The target is a winged helix-turn-helix DNA-binding protein from Bacillales, possibly just one domain of it.

Target sequence: MNDTLRITNVLNDDTRLSIYEYISKKHNGVNVQEIATQFNIHPNVARLHLSKLEDIGMVNSHIQKNKKGGRPFRI

Starting nanobody, numbered sequentially along the chain: DVQLVESGGGLVHPGGSLRLSCAASGRTSSTKTMGWFRQAPGKDREFVAAIILIVAYTYYADSVQGRFTISRDNDKNSVYLQMNSLKPEDTAVYYCAAPRRVELPLKPEDVDYWGRGTQVTVSS

This is the structural model for those sequences.
Amino acid sequence: MNDTLRITNVLNDDTRLSIYEYISKKHNGVNVQEIATQFNIHPNVARLHLSKLEDIGMVNSHIQKNKKGGRPFRI
Amino acid sequence: DVQLVESGGGLVHPGGSLRLSCAASGRTSSTKTMGWFRQAPGKDREFVAAIILIVAYTYYADSVQGRFTISRDNDKNSVYLQMNSLKPEDTAVYYCAAPRRVELPLKPEDVDYWGRGTQVTVSS
């Protein structure tokens, strides 16, 4: 499978790019619920966007075992 | 709505380097991707490199991969093409290009705005 095609397909979405830009301005990362609220989309849709960005390495998350409120995503 | 002005072209020997600049002006906030195309005499305009401005993601034509680097400068509304290890086959007019939406891979029919072009000649 062509990695360039896969990456470009992920980036061909204006909402997803706007989500990336929003995250880039946050110091401490952003969880799914904040994205869903900010962009007025269902949390499942926000999660899908974040997952696609993570799959191509544009955002990252770290599991914090005792943290509530969901995994933060950051660049 | 958007004007693109290229600079930095010239004559170099094979193996040499050039850095092209493209300055954007006008309503640049609607431009999501910028890139470079080139056209050799008697040939069609062909894709060289592009950058998605928000994420700084870059991609290249196979023929230039590893030799050319596209970059941006947020403060100057500019993109650059660093061209290293130049070959005679790189001789062309180089055009700065901007579509109004993200469209990858970037194709000539997706481009809304073109620069006037800058000549690059690689010759002994």

All structures and binding outcomes here are computed predictions, with nothing measured at the bench.

## Trial 1

Changing the nanobody's valine 55 and tyrosine 57, both in CDR2, to phenylalanine gives a design that ranks worse than the start. One side chain grows and the other loses its hydroxyl, but neither design has a reliable placement on the target, so contacts cannot explain the result. The start remains the baseline.

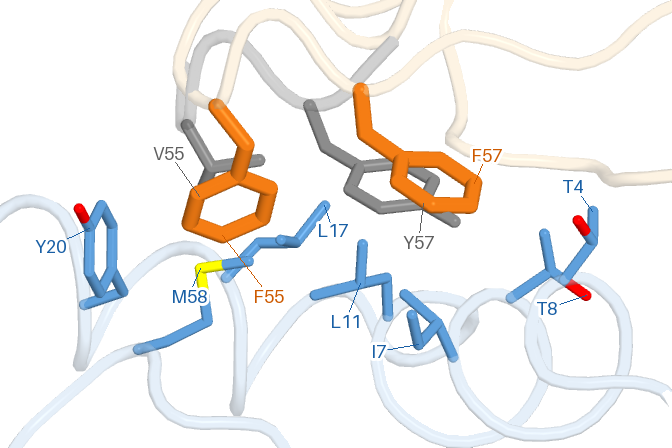
Valine 55 and tyrosine 57 to phenylalanine near target Ile7, Leu11, Tyr20 and Met58, with old side chains gray, new ones orange and target residues blue. These views use one predicted model apiece and draw its polar contacts as dashes; the description keeps to bonds found in a majority of the models.

## Trial 2

With tyrosine 57 changed to isoleucine and, in CDR3, leucine 104 to arginine, predicted affinity decreases. The pair removes an aromatic ring and puts a charge in place of a hydrophobic group. Again there is no trustworthy complex to interpret, and both changes are dropped.

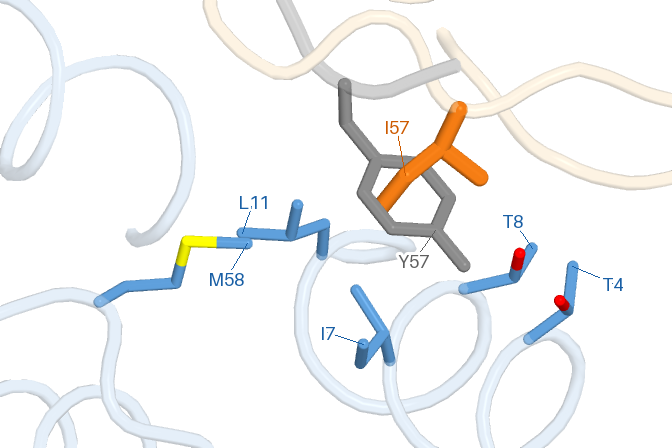
Tyrosine 57 to isoleucine, with target Thr4, Ile7, Thr8, Leu11 and Met58.

## Trial 3

Isoleucine 52 to valine, paired with tyrosine 57 to phenylalanine, ranks better. A defined pose now appears, with CDR2 against hydrophobic helical surface: Val52 meets target Leu17, and Phe57 lies on target Ile7 and Leu11. Burying these nonpolar groups together plausibly steadies the complex. Phe57 was also in trial 1, so its company matters, but neither change is tested alone. Both enter the baseline.

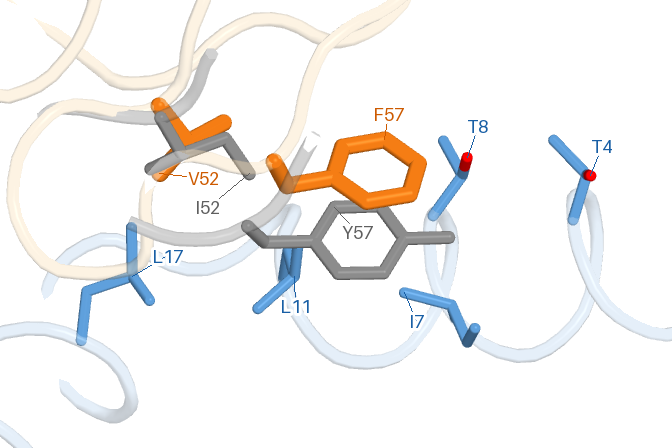
Tyrosine 57 to phenylalanine and isoleucine 52 to valine, with target Ile7, Leu11 and Leu17.

## Trial 4

Lysine 32 in CDR1 becomes arginine and leucine 104 becomes tyrosine, and predicted affinity increases greatly. Lys32 formed a salt bridge with target Asp14 and touched Leu17 and Ser18. Arg32 keeps the bridge and the Leu17 contact, and its guanidinium, rich in hydrogen-bond donors, suits an added bond to the Asp14 backbone.

CDR3 also shifts. Leu104 sat against target Thr8, Leu11 and Asn12, making a backbone hydrogen bond to Asn12, whereas Tyr104 covers Thr4, Leu5 and Thr8, nearer the start of that helix. The nanobody's Val102 leaves target Asp14 and Leu17 and takes over the old Leu104 site, hydrogen bond included. Its Val52 gains target Leu11, and its Tyr59 gains Thr4 and Thr8. This broader coverage of the helix may explain the gain, though the credit cannot be divided between the changes. Both are carried forward.

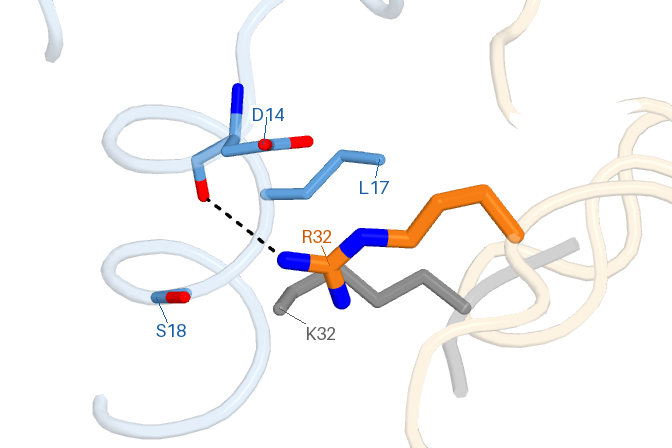
Lysine 32 to arginine, with target Asp14, Leu17 and Ser18.

## Trial 5

Valine 55 and tyrosine 104 both go to histidine, and the design ranks far worse. In the baseline, Val55 sits among target Leu11, Tyr20 and Met58, while Tyr104 covers Thr4, Leu5 and Thr8. A polar imidazole probably suits these largely nonpolar surfaces less well, but the variant has no dependable pose in which to check. The baseline stands.

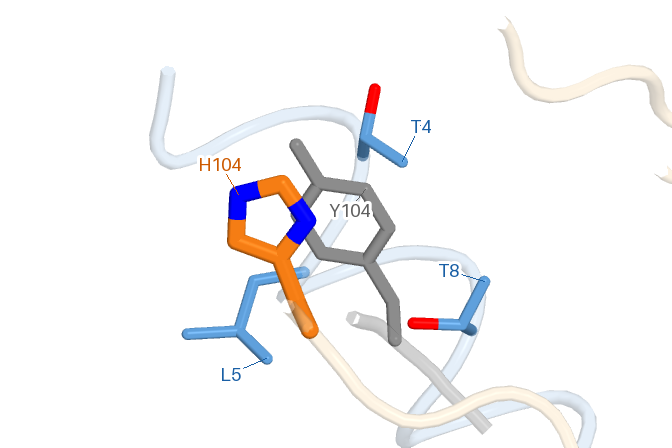
Tyrosine 104 to histidine, laid onto the baseline pose beside target Thr4, Leu5 and Thr8.

## Trial 6

Predicted affinity after changing arginine 32 to glycine and isoleucine 54 to methionine decreases sharply. Glycine has no side chain to pair with target Asp14 or touch Leu17. Methionine replaces the branched CDR2 residue that rested against target Tyr20 and Glu21 with a more flexible one. Either could contribute to the loss of a defined pose, and neither is kept.

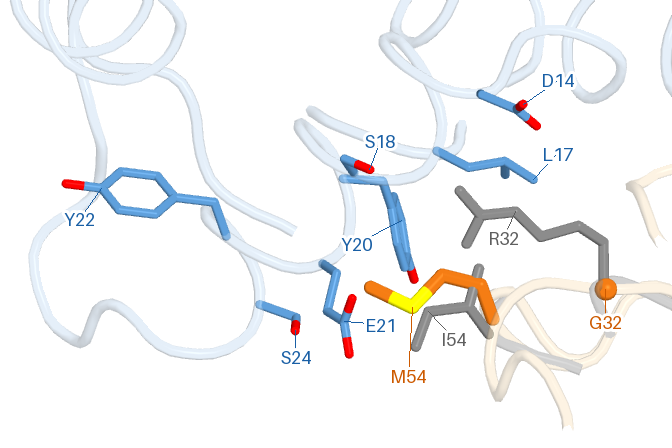
Isoleucine 54 to methionine and arginine 32 to glycine, laid onto the baseline pose with target Asp14, Leu17, Tyr20 and Glu21.

## Trial 7

This trial changes valine 52 to asparagine, valine 102 to histidine and tyrosine 104 to serine, and ranks much worse. Both valines contacted target Leu11, and serine is too short to span the surface that Tyr104 covered. Making all three polar likely undermines the hydrophobic middle of the interface. The placement becomes uncertain, and the baseline is unchanged.

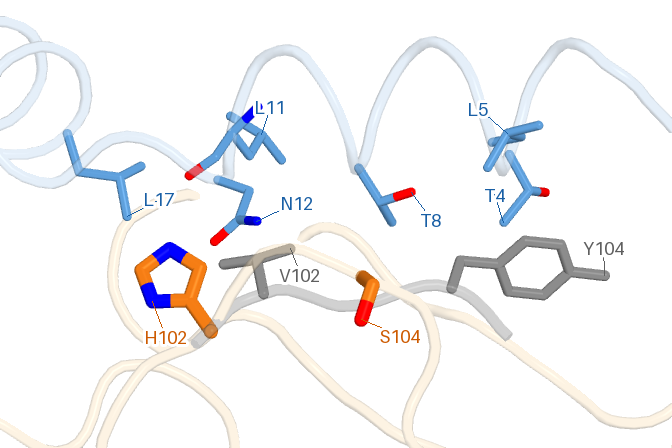
Valine 102 to histidine and tyrosine 104 to serine, laid onto the baseline pose with target Thr4, Leu5, Thr8, Leu11 and Asn12.

## Trial 8

When isoleucine 54 becomes tyrosine and tyrosine 104 becomes glutamine, predicted affinity decreases steeply. A ring at 54 may be too bulky beside target Tyr20 and Glu21, and glutamine offers no broad face for Thr4, Leu5 and Thr8. Without a credible pose these remain inferences. The pair is discarded.

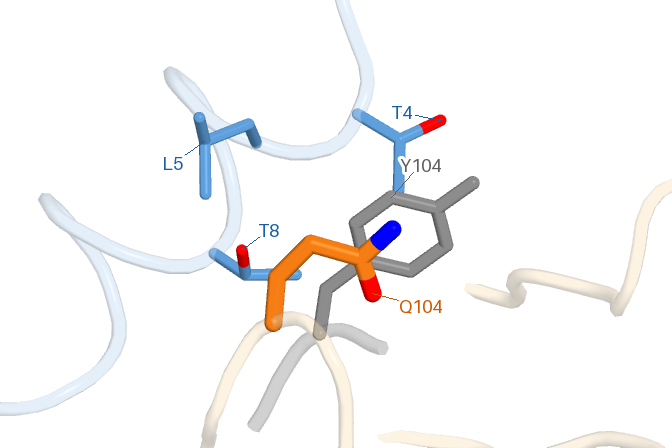
Tyrosine 104 to glutamine, with target Thr4, Leu5 and Thr8.

## Trial 9

Arginine 32 returns to lysine, isoleucine 54 goes to proline and tyrosine 104 to asparagine; the result ranks far worse, with no settled pose. Lysine reached target Asp14 in the trial 3 design, so the other changes are the likelier culprits. Proline may distort CDR2 next to target Tyr20, and asparagine puts a small polar group where a ring covered the helix. None is retained.

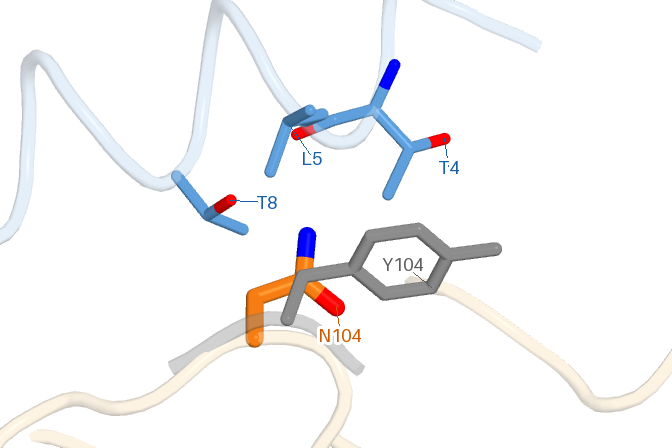
Tyrosine 104 to asparagine, laid onto the baseline pose beside target Thr4, Leu5 and Thr8.

## Trial 10

Valine 55 to phenylalanine together with valine 102 to serine brings a large decrease in predicted affinity. Like histidine earlier, phenylalanine may crowd the space by target Leu11, Tyr20 and Met58. Serine could still make the backbone hydrogen bond to target Asn12, but lacks valine's methyl groups for Thr8 and Leu11. The model finds no convincing arrangement, and both valines stay.

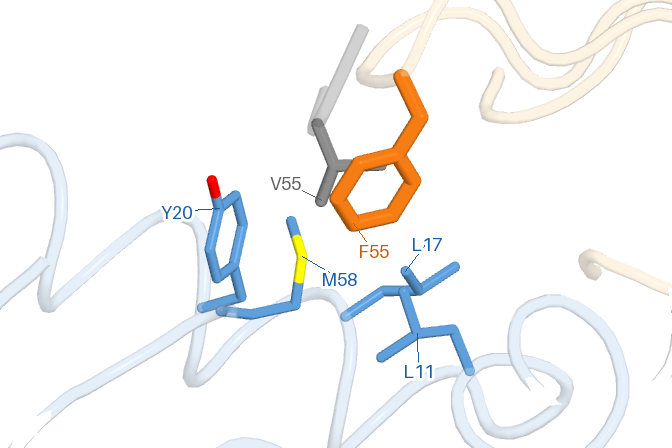
Valine 55 to phenylalanine, with target Leu11, Leu17, Tyr20 and Met58.

## Trial 11

With arginine 32 changed to tyrosine, valine 52 to glycine and valine 102 to alanine, the design ranks much worse. Tyrosine cannot form the salt bridge to target Asp14, and trimming both valines removes carbon from around target Leu11. Polar and hydrophobic anchoring probably suffer together, leaving the pose unresolved. The baseline holds.

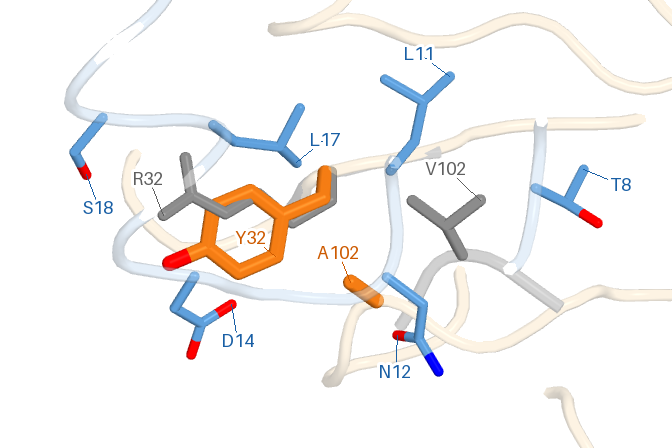
Arginine 32 to tyrosine and valine 102 to alanine, laid onto the baseline pose with target Thr8, Leu11, Asn12, Asp14 and Leu17.

## Trial 12

Valine 52 reverts to isoleucine, glutamate 103 becomes arginine and tyrosine 104 reverts to leucine. Predicted affinity decreases markedly, although a pose survives. Ile52 keeps target Leu11 and adds Leu17, while residue 103 stays peripheral, grazing target Asn12 and Asp14 instead of Thr8 and Asn12.

Leu104 holds target Thr8 and regains its backbone bond to Asn12, but gives up Thr4 and Leu5. The nanobody's Tyr59 and Val102 lose target Thr8, and its Val55 loses Leu11. New contacts do not make up for this: nanobody Arg101 forms a salt bridge with target Asp14, Val102 meets Asp13 and Phe57 meets Thr8. CDR3 seems to slide back toward its earlier position, uncovering the start of the helix. The changes are set aside.

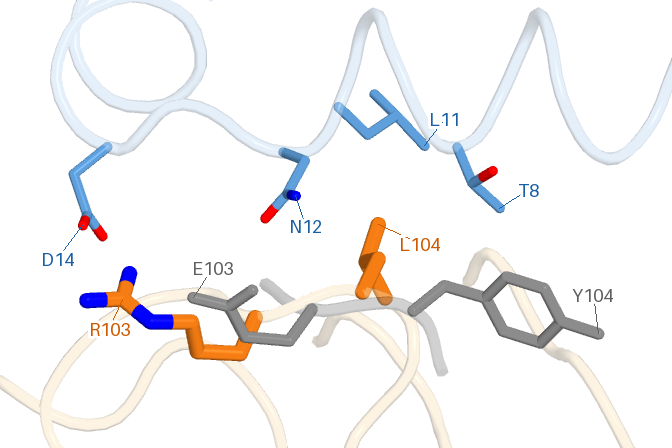
Tyrosine 104 to leucine and glutamate 103 to arginine, with the old binder laid onto the new pose near target Thr8, Leu11, Asn12 and Asp14.

## Trial 13

Changing valine 52 to tyrosine, valine 102 to proline and tyrosine 104 to leucine ranks far worse. Tyr52 keeps target Leu11 and adds a hydrogen bond to Asn12, which the nanobody's Glu103 now also lies against. But Pro102 sits by target Asp14, away from Thr8, Leu11 and Asn12, and Leu104 makes only the backbone bond to Asn12. As in trial 12, leucine at 104 goes with a displaced CDR3, suggesting that extra polar contacts are a poor trade for helix coverage. The baseline remains.

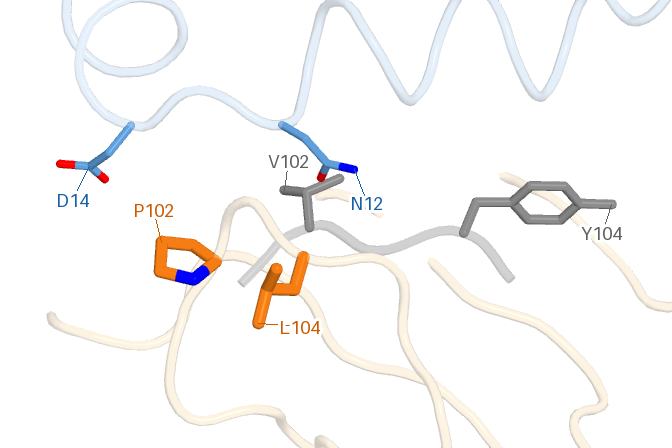
Valine 102 to proline and tyrosine 104 to leucine, with the old binder laid onto the new pose near target Asn12 and Asp14.

## Trial 14

Arginine 32 to aspartate, combined with valine 102 to isoleucine, decreases predicted affinity heavily and leaves no reliable pose. Aspartate would face target Asp14 with a like charge, a plausible cause. Isoleucine is a mild enlargement beside target Thr8, Leu11 and Asn12, and cannot be judged separately here. Neither is adopted.

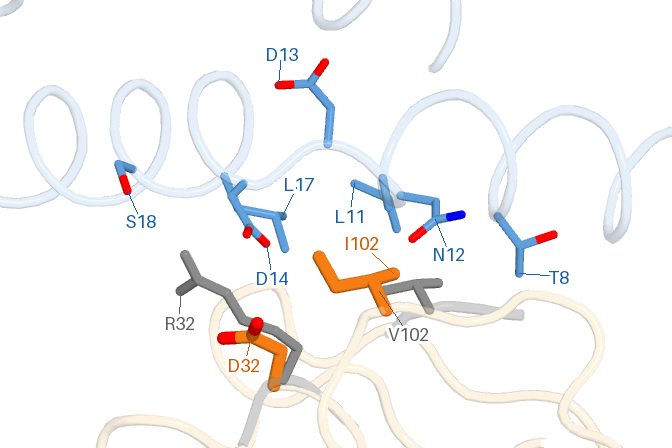
Valine 102 to isoleucine and arginine 32 to aspartate, laid onto the baseline pose with target Thr8, Leu11, Asn12, Asp14 and Leu17.

## Trial 15

Isoleucine 54 becomes valine, phenylalanine 57 returns to tyrosine and glutamate 103 becomes arginine, and the design ranks better. Val54 keeps target Tyr20 and Glu21, Tyr57 keeps Ile7, Leu11 and Met58, and Arg103 only brushes Thr8. The nanobody's Val55 loses target Leu11, while its Arg32 now hydrogen-bonds to Ser18 and its Tyr104 reaches Met1.

Such small differences do not clearly explain the gain. A positive charge at 103 might suit this acidic stretch of the target, but it was also present in trial 12 and is never isolated. All three changes join the baseline.

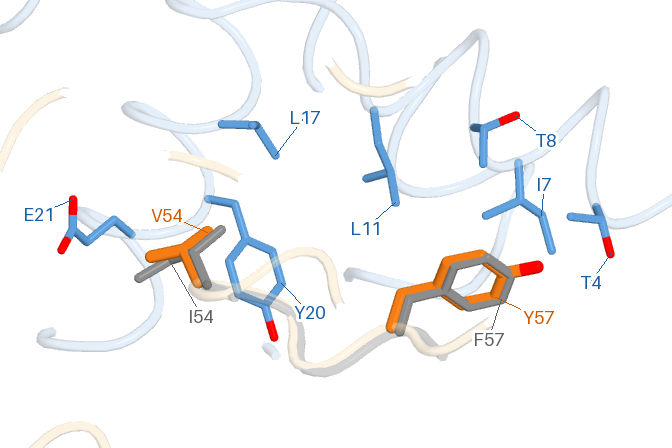
Phenylalanine 57 to tyrosine and isoleucine 54 to valine, with target Ile7, Leu11, Tyr20 and Glu21.

## Trial 16

With arginine 32 changed to serine, arginine 101 to lysine and tyrosine 104 to proline, predicted affinity decreases drastically. Serine cannot reproduce arginine's network with target Asp14, Leu17 and Ser18, and proline lacks the reach to cover Met1, Thr4, Leu5 and Thr8. Arg101 only skimmed target Asn12, so that conservative swap probably matters least. The pose is lost, and the baseline is kept.

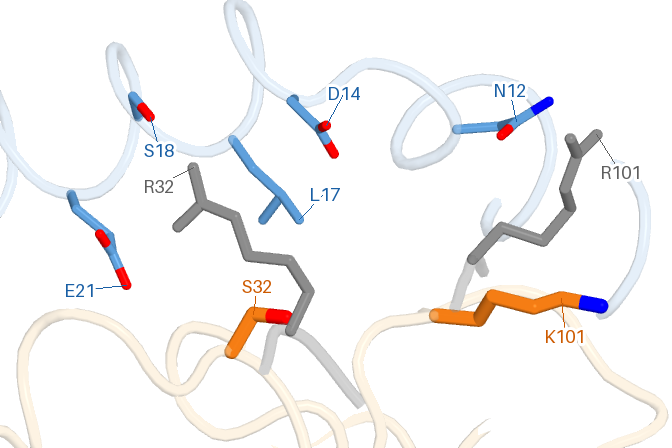
Arginine 32 to serine and arginine 101 to lysine, with target Asn12, Asp14, Leu17 and Ser18.

## What the target wants

The best design comes from trial 15. It ranks far better than the start and has a confidently predicted interface, carrying Arg32, Val52, Val54, Arg103 and Tyr104 as its differences.

Final sequence: DVQLVESGGGLVHPGGSLRLSCAASGRTSSTRTMGWFRQAPGKDREFVAAIVLVVAYTYYADSVQGRFTISRDNDKNSVYLQMNSLKPEDTAVYYCAAPRRVRYPLKPEDVDYWGRGTQVTVSS

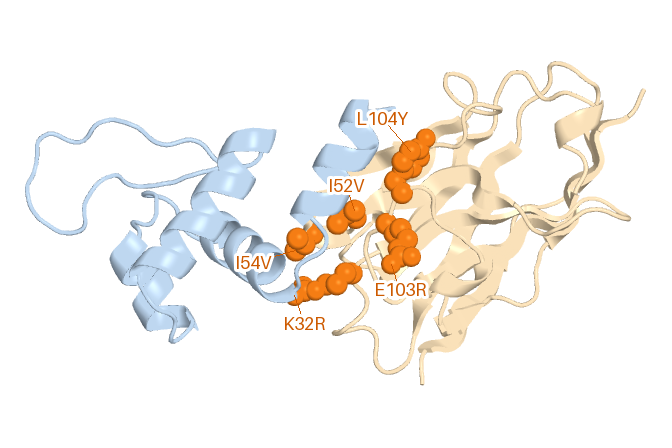
The whole final complex, with the target pale blue, the nanobody pale orange and side chains that differ from the start as orange spheres.

The predictions favor a mostly hydrophobic surface laid across the target's helices, with a charged anchor beside it. That anchor is nanobody position 32, preferably arginine, paired with target Asp14. Position 104 favors tyrosine, spread over target Met1, Thr4, Leu5 and Thr8, with valine at 102 against Thr8 and Leu11 and its backbone bonded to Asn12.

In CDR2, compact branched side chains are favored: valine at 52 for target Leu11 and Leu17, valine or isoleucine at 54 for Tyr20 and Glu21, and valine at 55 for Tyr20 and Met58. Position 57 accommodates either tyrosine or phenylalanine over target Ile7, Leu11 and Met58, while the nanobody's untested Tyr59 covers Thr4 and Thr8.

The predictions disfavor losing the positive charge at 32, replacing Tyr104 with smaller or more polar residues, putting rings at 52, 54 or 55, and shrinking or adding polarity to the valines around target Leu11. Because every trial combines changes, these preferences are patterns across designs rather than isolated effects.